A minibinder against an Azospirillum cupin domain

The target is a cupin domain-containing protein from Azospirillum, and the sequence used here may be just one domain of it. The site consists mostly of loops and the adjoining strand residues, where exposed nonpolar side chains lie beside charged ones. The binder is a helical protein of 83 residues. All structures and binding effects described here are computed, and none has been measured.

Target sequence: MSAPHPTVINLPIDAAALPEAWRSRVVGRVGPCAIKIIRMDEAGIDWEDHPDYEEALYVLDGRMELEIPGERITCGPGDLYVVPAGVPHRVLPGSHGLLLLIDR

Starting binder: NKKKRKKLSKKEREKLMRIAQAMFRYFRQQIKEGASIEKVIAVFESHEKELKEAIADGYDVEFYEELLAEAQKVREEYLKSQQ

Computed backbone of the complex, before any changes:
Amino acid sequence: MSAPHPTVINLPIDAAALPEAWRSRVVGRVGPCAIKIIRMDEAGIDWEDHPDYEEALYVLDGRMELEIPGERITCGPGDLYVVPAGVPHRVLPGSHGLLLLIDR
Amino acid sequence: NKKKRKKLSKKEREKLMRIAQAMFRYFRQQIKEGASIEKVIAVFESHEKELKEAIADGYDVEFYEELLAEAQKVREEYLKSQQ
Repeated sequence: MSAPHPTVINLPIDAAALPEAWRSRVVGRVGPCAIKIIRMDEAGIDWEDHPDYEEALYVLDGRMELEIPGERITCGPGDLYVVPAGVPHRVLPGSHGLLLLIDR
Repeated sequence: NKKKRKKLSKKEREKLMRIAQAMFRYFRQQIKEGASIEKVIAVFESHEKELKEAIADGYDVEFYEELLAEAQKVREEYLKSQQ
């Protein structure tokens, strides 16, 4: 039996290969959770919810203008926000940069 | 194409209804956790404003009117519960 050696992943380099904004790619896993990257663009993305799991959103670069009902949450590089399960959220126009997602 | 608005498919309408219901559940949870009456009302009013703007745009008006009526009903139920 063999397993590949773990490799160091450079997230900005890996994200440059993404074919389009708002399409995530799994870059690793920790137990049941996936670690994903996504590129944000100025169009934003409309309302979503995830009834069964939380979603951690970490801004690697740029700015995320996140909205949950009744609240705007601005995140810059190094900021982490965890959306609780079932909470509707969207990313507003004018966001940009790289986002690291951790969810199930 | 100056306009980005499209007629909603059945699948898109079902998603919008699900999201609206999730928003109502979220509002009820905020009330349970102690959010002020003023915050809850402002959130309902913001949601209703978005729906009224969609209605004014003239596309899928009947669908958005159904969502608006539901939002107003939920707000009325909330106000009654505050006595």

The binder's first helix supplies most of the starting interface. Its Lys15 and Arg18 form salt bridges with target Glu48 and Asp49, and its Ile19 rests against target Trp47, Glu48 and Asp49. Further along, binder Ala22 meets target Asp49 and Pro88, Met23 meets target Trp47 and Pro88, and Tyr26 covers target Pro69 and Val87. From the second helix, binder Val43 touches target Pro69 and Glu50 pairs with target Arg90.

Every swap is in the binder. Each trial is compared with the baseline, the best design up to that point.

Trial 1. Y26D+F27I is predicted to bind far worse. In the baseline, binder Tyr26 lies against target Pro69 and Val87, while Phe27 only grazes that proline. The variant has no reliable placement on the target, so its contacts are unknown. Replacing an aromatic ring with a short carboxylate plausibly leaves the nonpolar patch uncovered and puts a charge beside it.

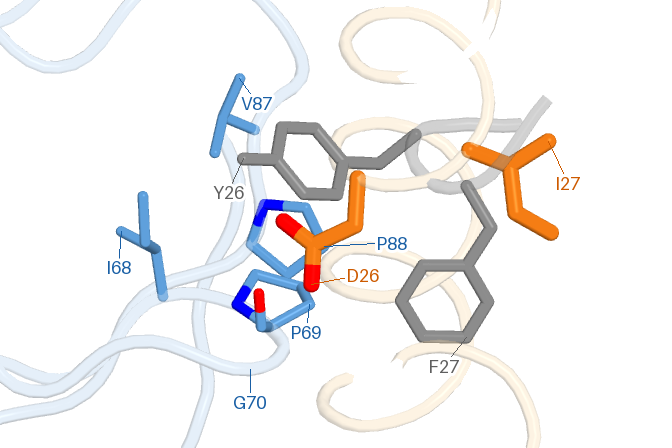
Y26D+F27I, laid onto the baseline pose near target Pro69 and Val87, with old side chains in gray, new ones in orange and target residues in blue. Dashes in these pictures mark polar contacts in a single prediction; the text follows the consensus of the predictions, so the two can differ.

Trial 2. Y26D+F27Y also ranks far worse, again without a dependable pose. Binder position 27 stays aromatic this time, but that does not make up for the change next door. The shared aspartate, facing target Pro69 and Val87, is the natural suspect, though it is not tested alone.

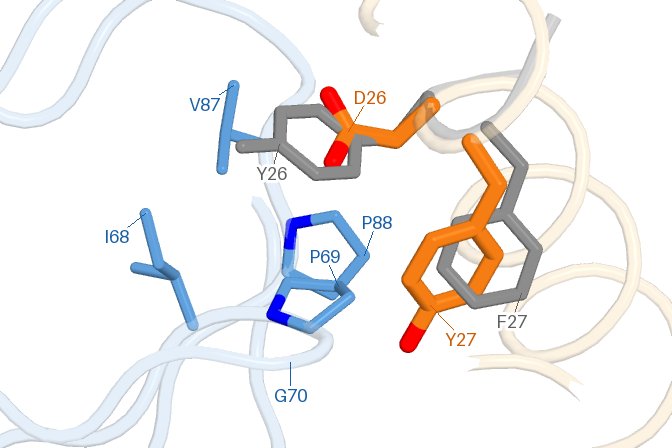
Y26D+F27Y, laid onto the baseline pose near target Pro69, Val87 and Pro88.

Trial 3. Y26L+F27W is expected to hurt, though less than the two aspartate variants. Leucine keeps binder position 26 nonpolar, which may suit target Pro69 and Val87 better than a charge, but it lacks tyrosine's flat face. Tryptophan adds bulk at the edge of the interface. The pose is uncertain, and the two effects cannot be separated.

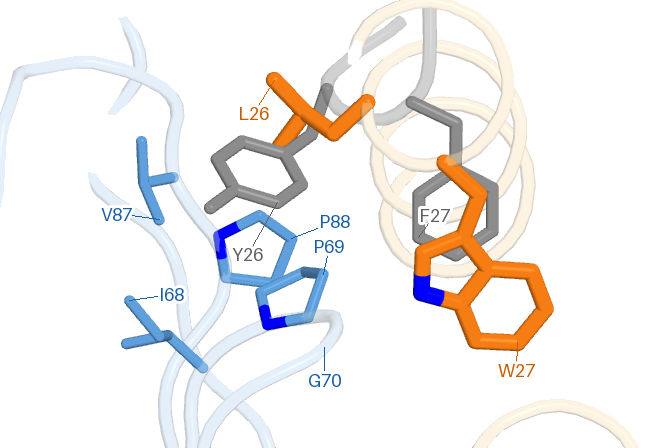
Y26L+F27W beside target Pro69, Val87 and Pro88.

Trial 4. With I19V+Y26A, predicted binding is much worse and no clear pose emerges. Both swaps shorten side chains that touch the target: binder Ile19 at target Trp47, Glu48 and Asp49, and binder Tyr26 at target Pro69 and Val87. The likely cost is lost packing at two separate points along the helix.

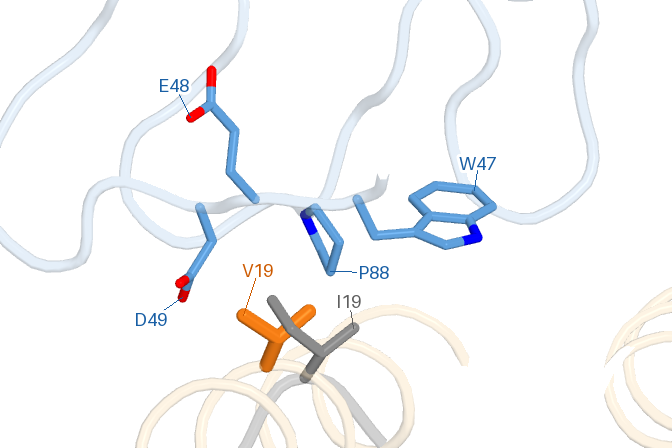
I19V beside target Trp47, Glu48, Asp49 and Pro88.

Trial 5. K15N+A22N ranks far below the baseline and cannot be placed with confidence. Asparagine at binder position 15 has no charge to continue the salt bridge with target Glu48. At position 22 it puts a larger, polar group where alanine's methyl sits against target Asp49 and Pro88. Either change could be responsible.

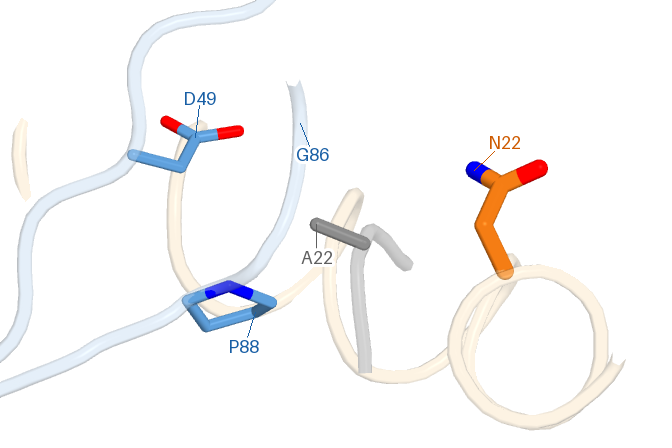
A22N, laid onto the baseline pose near target Asp49, Gly86 and Pro88.

Trial 6. A22N+M23I+F27L is predicted to bind worse, and its pose is unresolved. Besides repeating the asparagine, it replaces binder Met23, which touches target Trp47 and Pro88, and trims the marginal Phe27. Isoleucine is still nonpolar, but it branches near the backbone and may not follow the same surface as a flexible methionine.

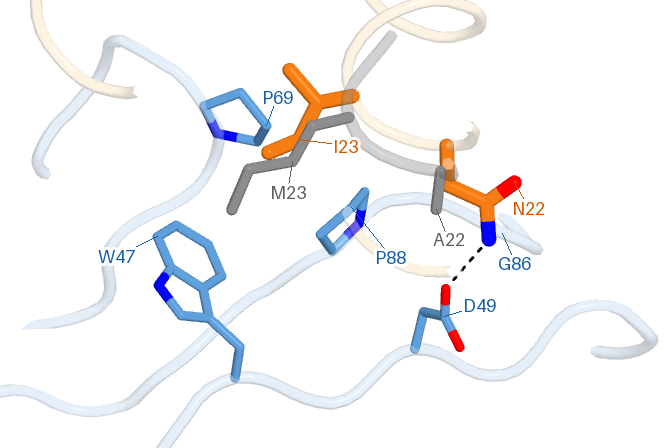
A22N+M23I near target Trp47, Asp49 and Pro88.

Trial 7. I19V+A22S is expected to hurt a great deal. The swaps are chemically small: binder position 19 loses a carbon near target Trp47, and position 22 gains a hydroxyl near target Asp49 and Pro88. That the variant has no trustworthy pose suggests this part of the starting interface tolerates little adjustment.

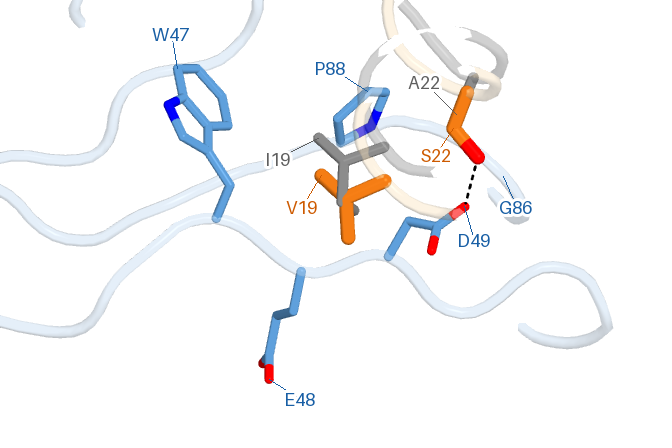
I19V+A22S near target Trp47, Glu48, Asp49 and Pro88.

Trial 8. I19M+E50A ranks far worse. Methionine changes the shape that binder position 19 presents to target Trp47, Glu48 and Asp49, while alanine removes the binder's salt bridge to target Arg90. With no settled pose to inspect, the loss cannot be assigned to either swap.

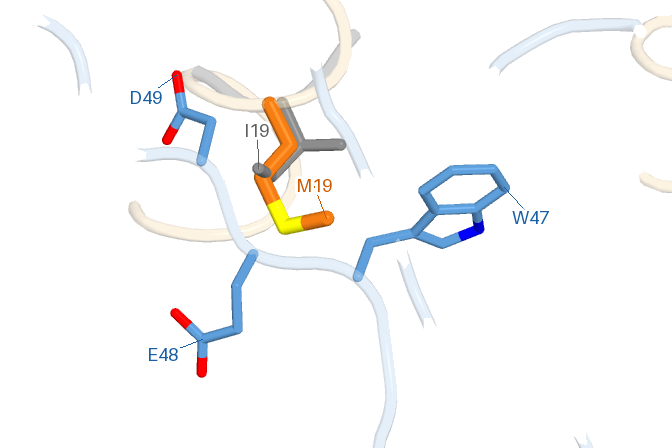
I19M, laid onto the baseline pose near target Trp47, Glu48 and Asp49.

Trial 9. A22K+F27D is predicted to bind much worse, with no credible pose. Lysine might seem a good partner for target Asp49, but binder Ala22 also sits against target Pro88, and there may be no room for a long side chain. The aspartate at binder position 27 meanwhile brings a charge close to target Pro69.

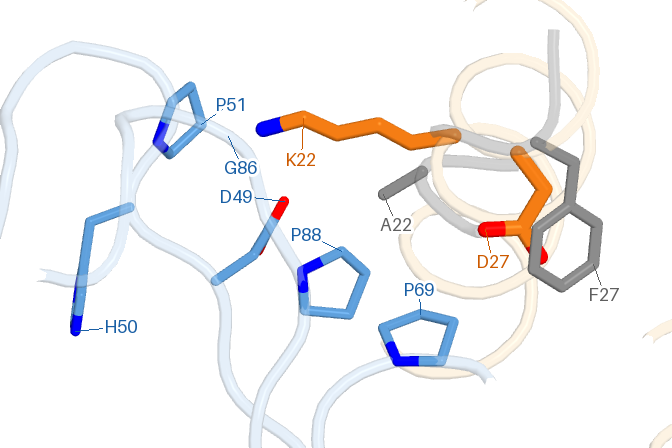
A22K+F27D, laid onto the baseline pose near target Asp49, Pro69 and Pro88.

Trial 10. K15M+A22L+M23F falls far below the baseline in rank, and where it would sit is unclear. It gives up the charge that pairs with target Glu48 and adds bulk at both binder positions that meet target Pro88. More nonpolar surface is not enough here, perhaps because the larger side chains hold the helix away from the target.

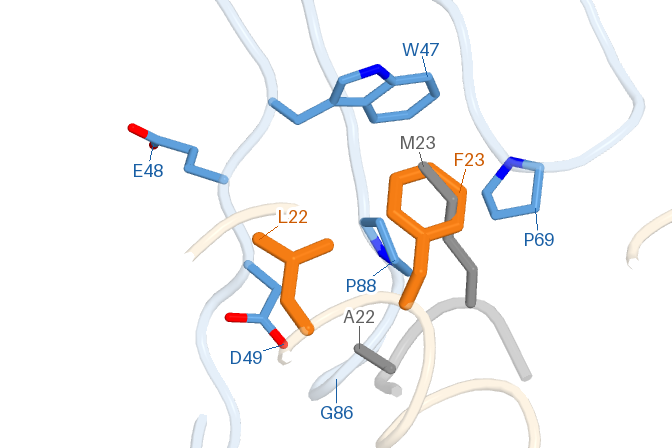
A22L+M23F near target Trp47, Asp49 and Pro88.

Trial 11. Y26D+V43L is expected to hurt badly and yields no firm pose. Binder Tyr26 and Val43 approach target Pro69 from different helices, and both are altered. Since this variant keeps Phe27, it strengthens the inference that Y26D is harmful, although the leucine may contribute. The starting design remains the baseline.

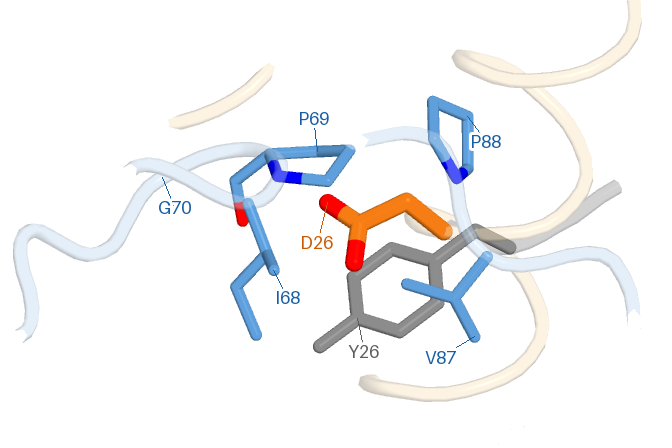
Y26D, laid onto the baseline pose near target Pro69 and Val87.

Trial 12. R5K+Q21L+R28K is predicted to bind far better and becomes the baseline. None of these binder positions holds a steady contact with the target before or after, so direct contacts do not explain the gain. Position 5 is in a loop, and positions 21 and 28 are in the first helix. Leucine favors helices and might steady that one, but no swap is isolated. In this baseline, binder Ala42 and Ser46 rest on target Gly70 and Pro69 respectively, and binder Glu50 reaches target Trp47 as well as Arg90.

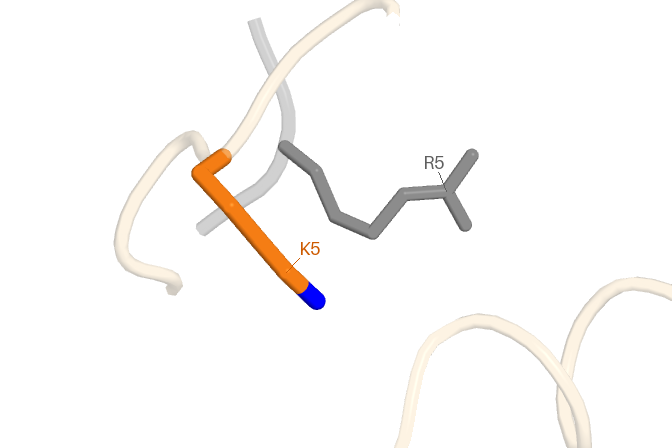
R5K, with the old binder laid onto the new pose and no target residue near enough to draw.

Trial 13. R25A+E50D ranks far worse than the new baseline. Aspartate at binder position 50 keeps the hydrogen bond to target Trp47 and the salt bridge to target Arg90, but loses glutamate's packing against the tryptophan. Position 25 has no steady target contact in either form. Preserving the polar contacts is therefore not sufficient, and the cost may come from the shorter acid or from an indirect effect of losing binder Arg25.

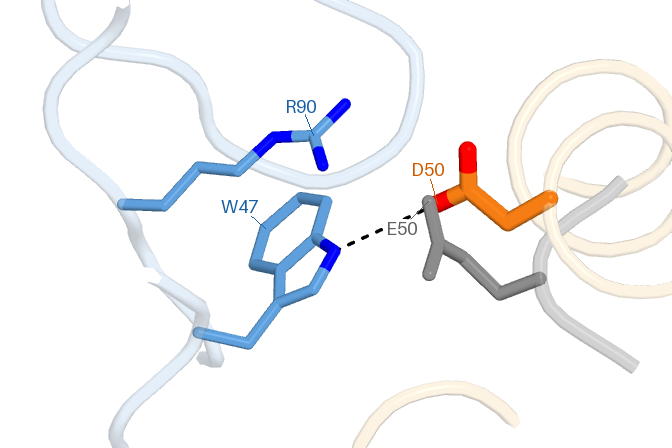
E50D beside target Trp47 and Arg90.

Trial 14. F44Y+R75F leaves predicted binding about the same and is not kept. These positions lie in the binder's second and third helices, and neither engages the target steadily before or after. The pair appears tolerated, even with a charged side chain replaced by an aromatic one.

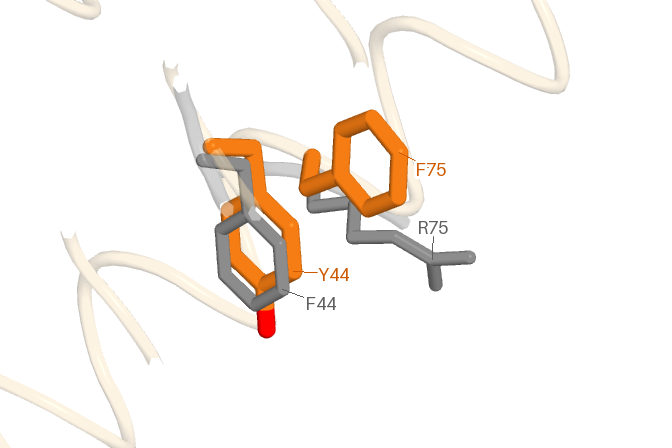
F44Y+R75F, with no target residue near enough to draw.

Trial 15. K15Q+I19L+R25L is predicted to bind far worse and loses any well-defined pose. In this baseline, binder Lys15 only brushes target Trp47 and Glu48, and Arg25 has no steady contact, whereas Ile19 fits against target Trp47, Glu48 and Asp49. Leucine's different branching may spoil that fit. The other swaps also remove positive charge from a helix that faces acidic target residues.

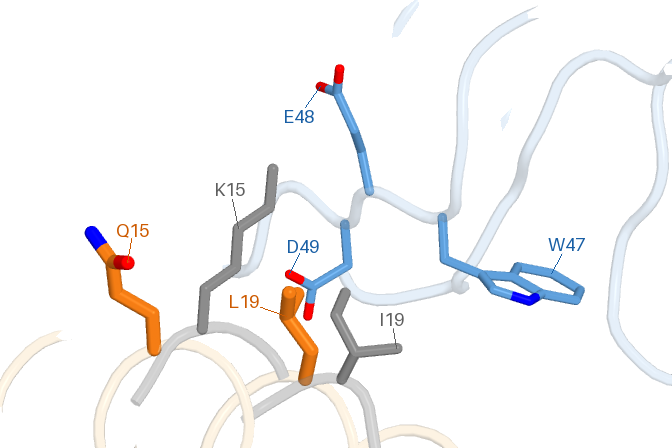
I19L+K15Q, laid onto the baseline pose near target Trp47, Glu48 and Asp49.

Trial 16. M23K+E33A is expected to hurt considerably. Lysine at binder position 23 still lies against target Trp47 and Pro88, and position 33 remains without a steady contact. Elsewhere, binder Ala42 loses target Gly70 and binder Ser46 loses target Pro69. One reading is that lysine's carbon chain imitates methionine while its charged tip fits poorly, disturbing how the second helix sits.

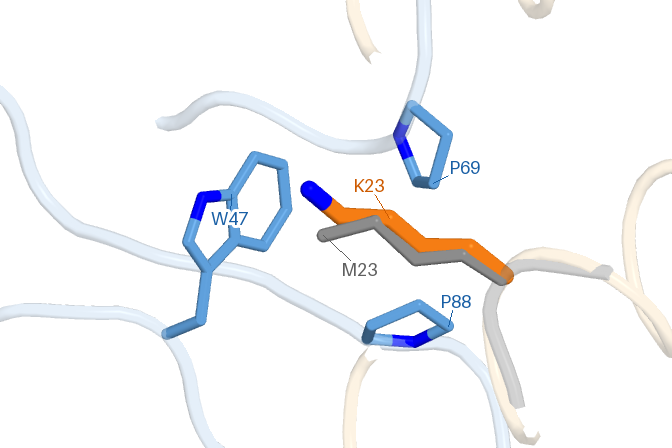
M23K among target Trp47, Pro69 and Pro88.

Trial 17. R18K+M23Q+V43Y ranks much worse, and its placement is uncertain. Three binder contacts change together. Lysine offers target Asp49 a shorter reach than arginine, glutamine brings a polar amide to target Trp47 and Pro88, and tyrosine is far larger than the valine touching target Pro69. Any of these could account for the result.

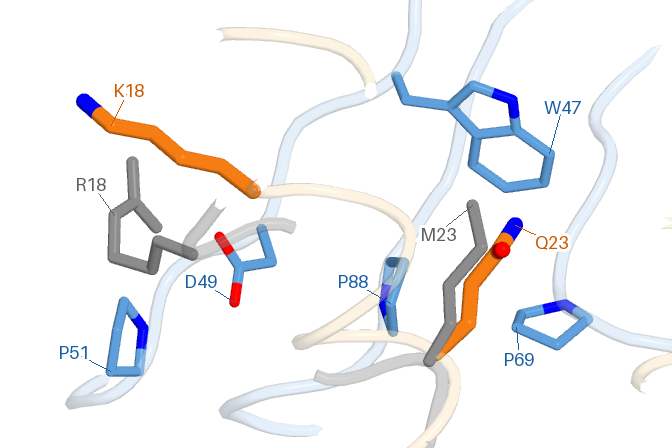
M23Q+R18K near target Trp47, Asp49 and Pro88.

Trial 18. A42S+S46I is predicted to bind worse. Serine at binder position 42 makes only slight contact with target Gly70, while isoleucine at 46 keeps target Pro69 and adds target Trp47. Binder Lys39 gains a salt bridge with target Glu71, but binder Ile19 loses its contact with target Asp49. The new contacts may come at the price of a shift in the first helix.

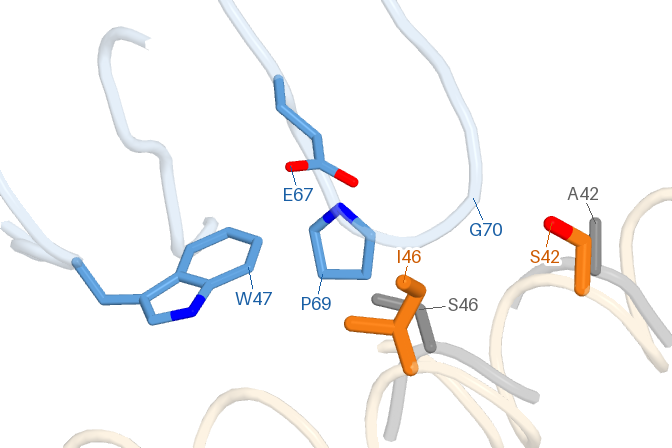
A42S+S46I near target Trp47, Glu67, Pro69 and Gly70.

Trial 19. A42G+E50L is expected to help, and both swaps are kept. Glycine at binder position 42 only skims target Gly70. Leucine at 50 gives up the salt bridge with target Arg90 and the hydrogen bond to target Trp47, retaining a light touch on that ring. Binder Met23, however, now also reaches target Pro69. Removing the methyl at 42 may let the helices settle differently, but neither swap can be credited alone. The Arg90 salt bridge is evidently dispensable in this setting.

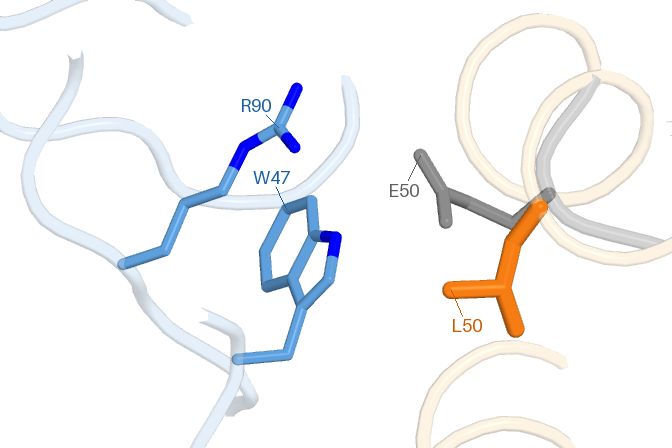
E50L beside target Trp47 and Arg90.

The best design comes from trial 19 and carries R5K+Q21L+R28K+A42G+E50L. It ranks far better than the start, and its interface is predicted with confidence.

Final binder: NKKKKKKLSKKEREKLMRIALAMFRYFKQQIKEGASIEKVIGVFESHEKLLKEAIADGYDVEFYEELLAEAQKVREEYLKSQQ

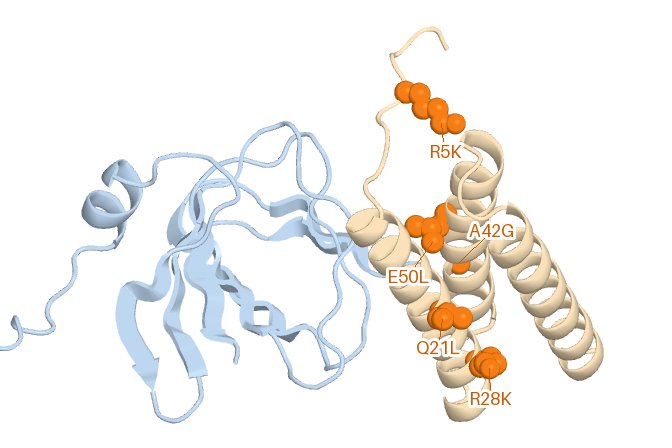
The whole final complex, with the target in pale blue, the binder in pale orange and side chains that differ from the start as orange spheres.

The predictions favor a binder whose first helix fits closely over the target's Trp47, Pro69, Val87 and Pro88. That means a branched nonpolar isoleucine at binder position 19, a small alanine at 22, a flexible uncharged methionine at 23 and an aromatic tyrosine at 26. Beside them, the positive side chains of binder Lys15 and Arg18 pair with target Glu48 and Asp49. Every trial that changes one of these positions ranks worse, although each combines swaps, so the individual requirements are inferred.

On the second helix, the predictions favor compact side chains near target Pro69 and Gly70: binder Gly42, Val43 and Ser46. In the final model, Val43 and Ser46 touch the proline, and Ser46 hydrogen-bonds to the backbone of target Gly70. Binder Lys39 bonds to the backbone of target Pro69 and pairs with target Glu71. Binder position 50 need not be acidic, since leucine is accepted there alongside Gly42. Binder Lys49 sits near the like charge of target Arg90, a possible liability that no trial tests.

The changes to avoid, on these predictions, are charged or polar groups at binder positions 22, 23 and 26, extra bulk at 22, and reshaping at 19. Positions without target contacts should not be assumed neutral: the Lys5, Leu21 and Lys28 set is worth keeping together, because it brings a large predicted gain without steadily touching the target.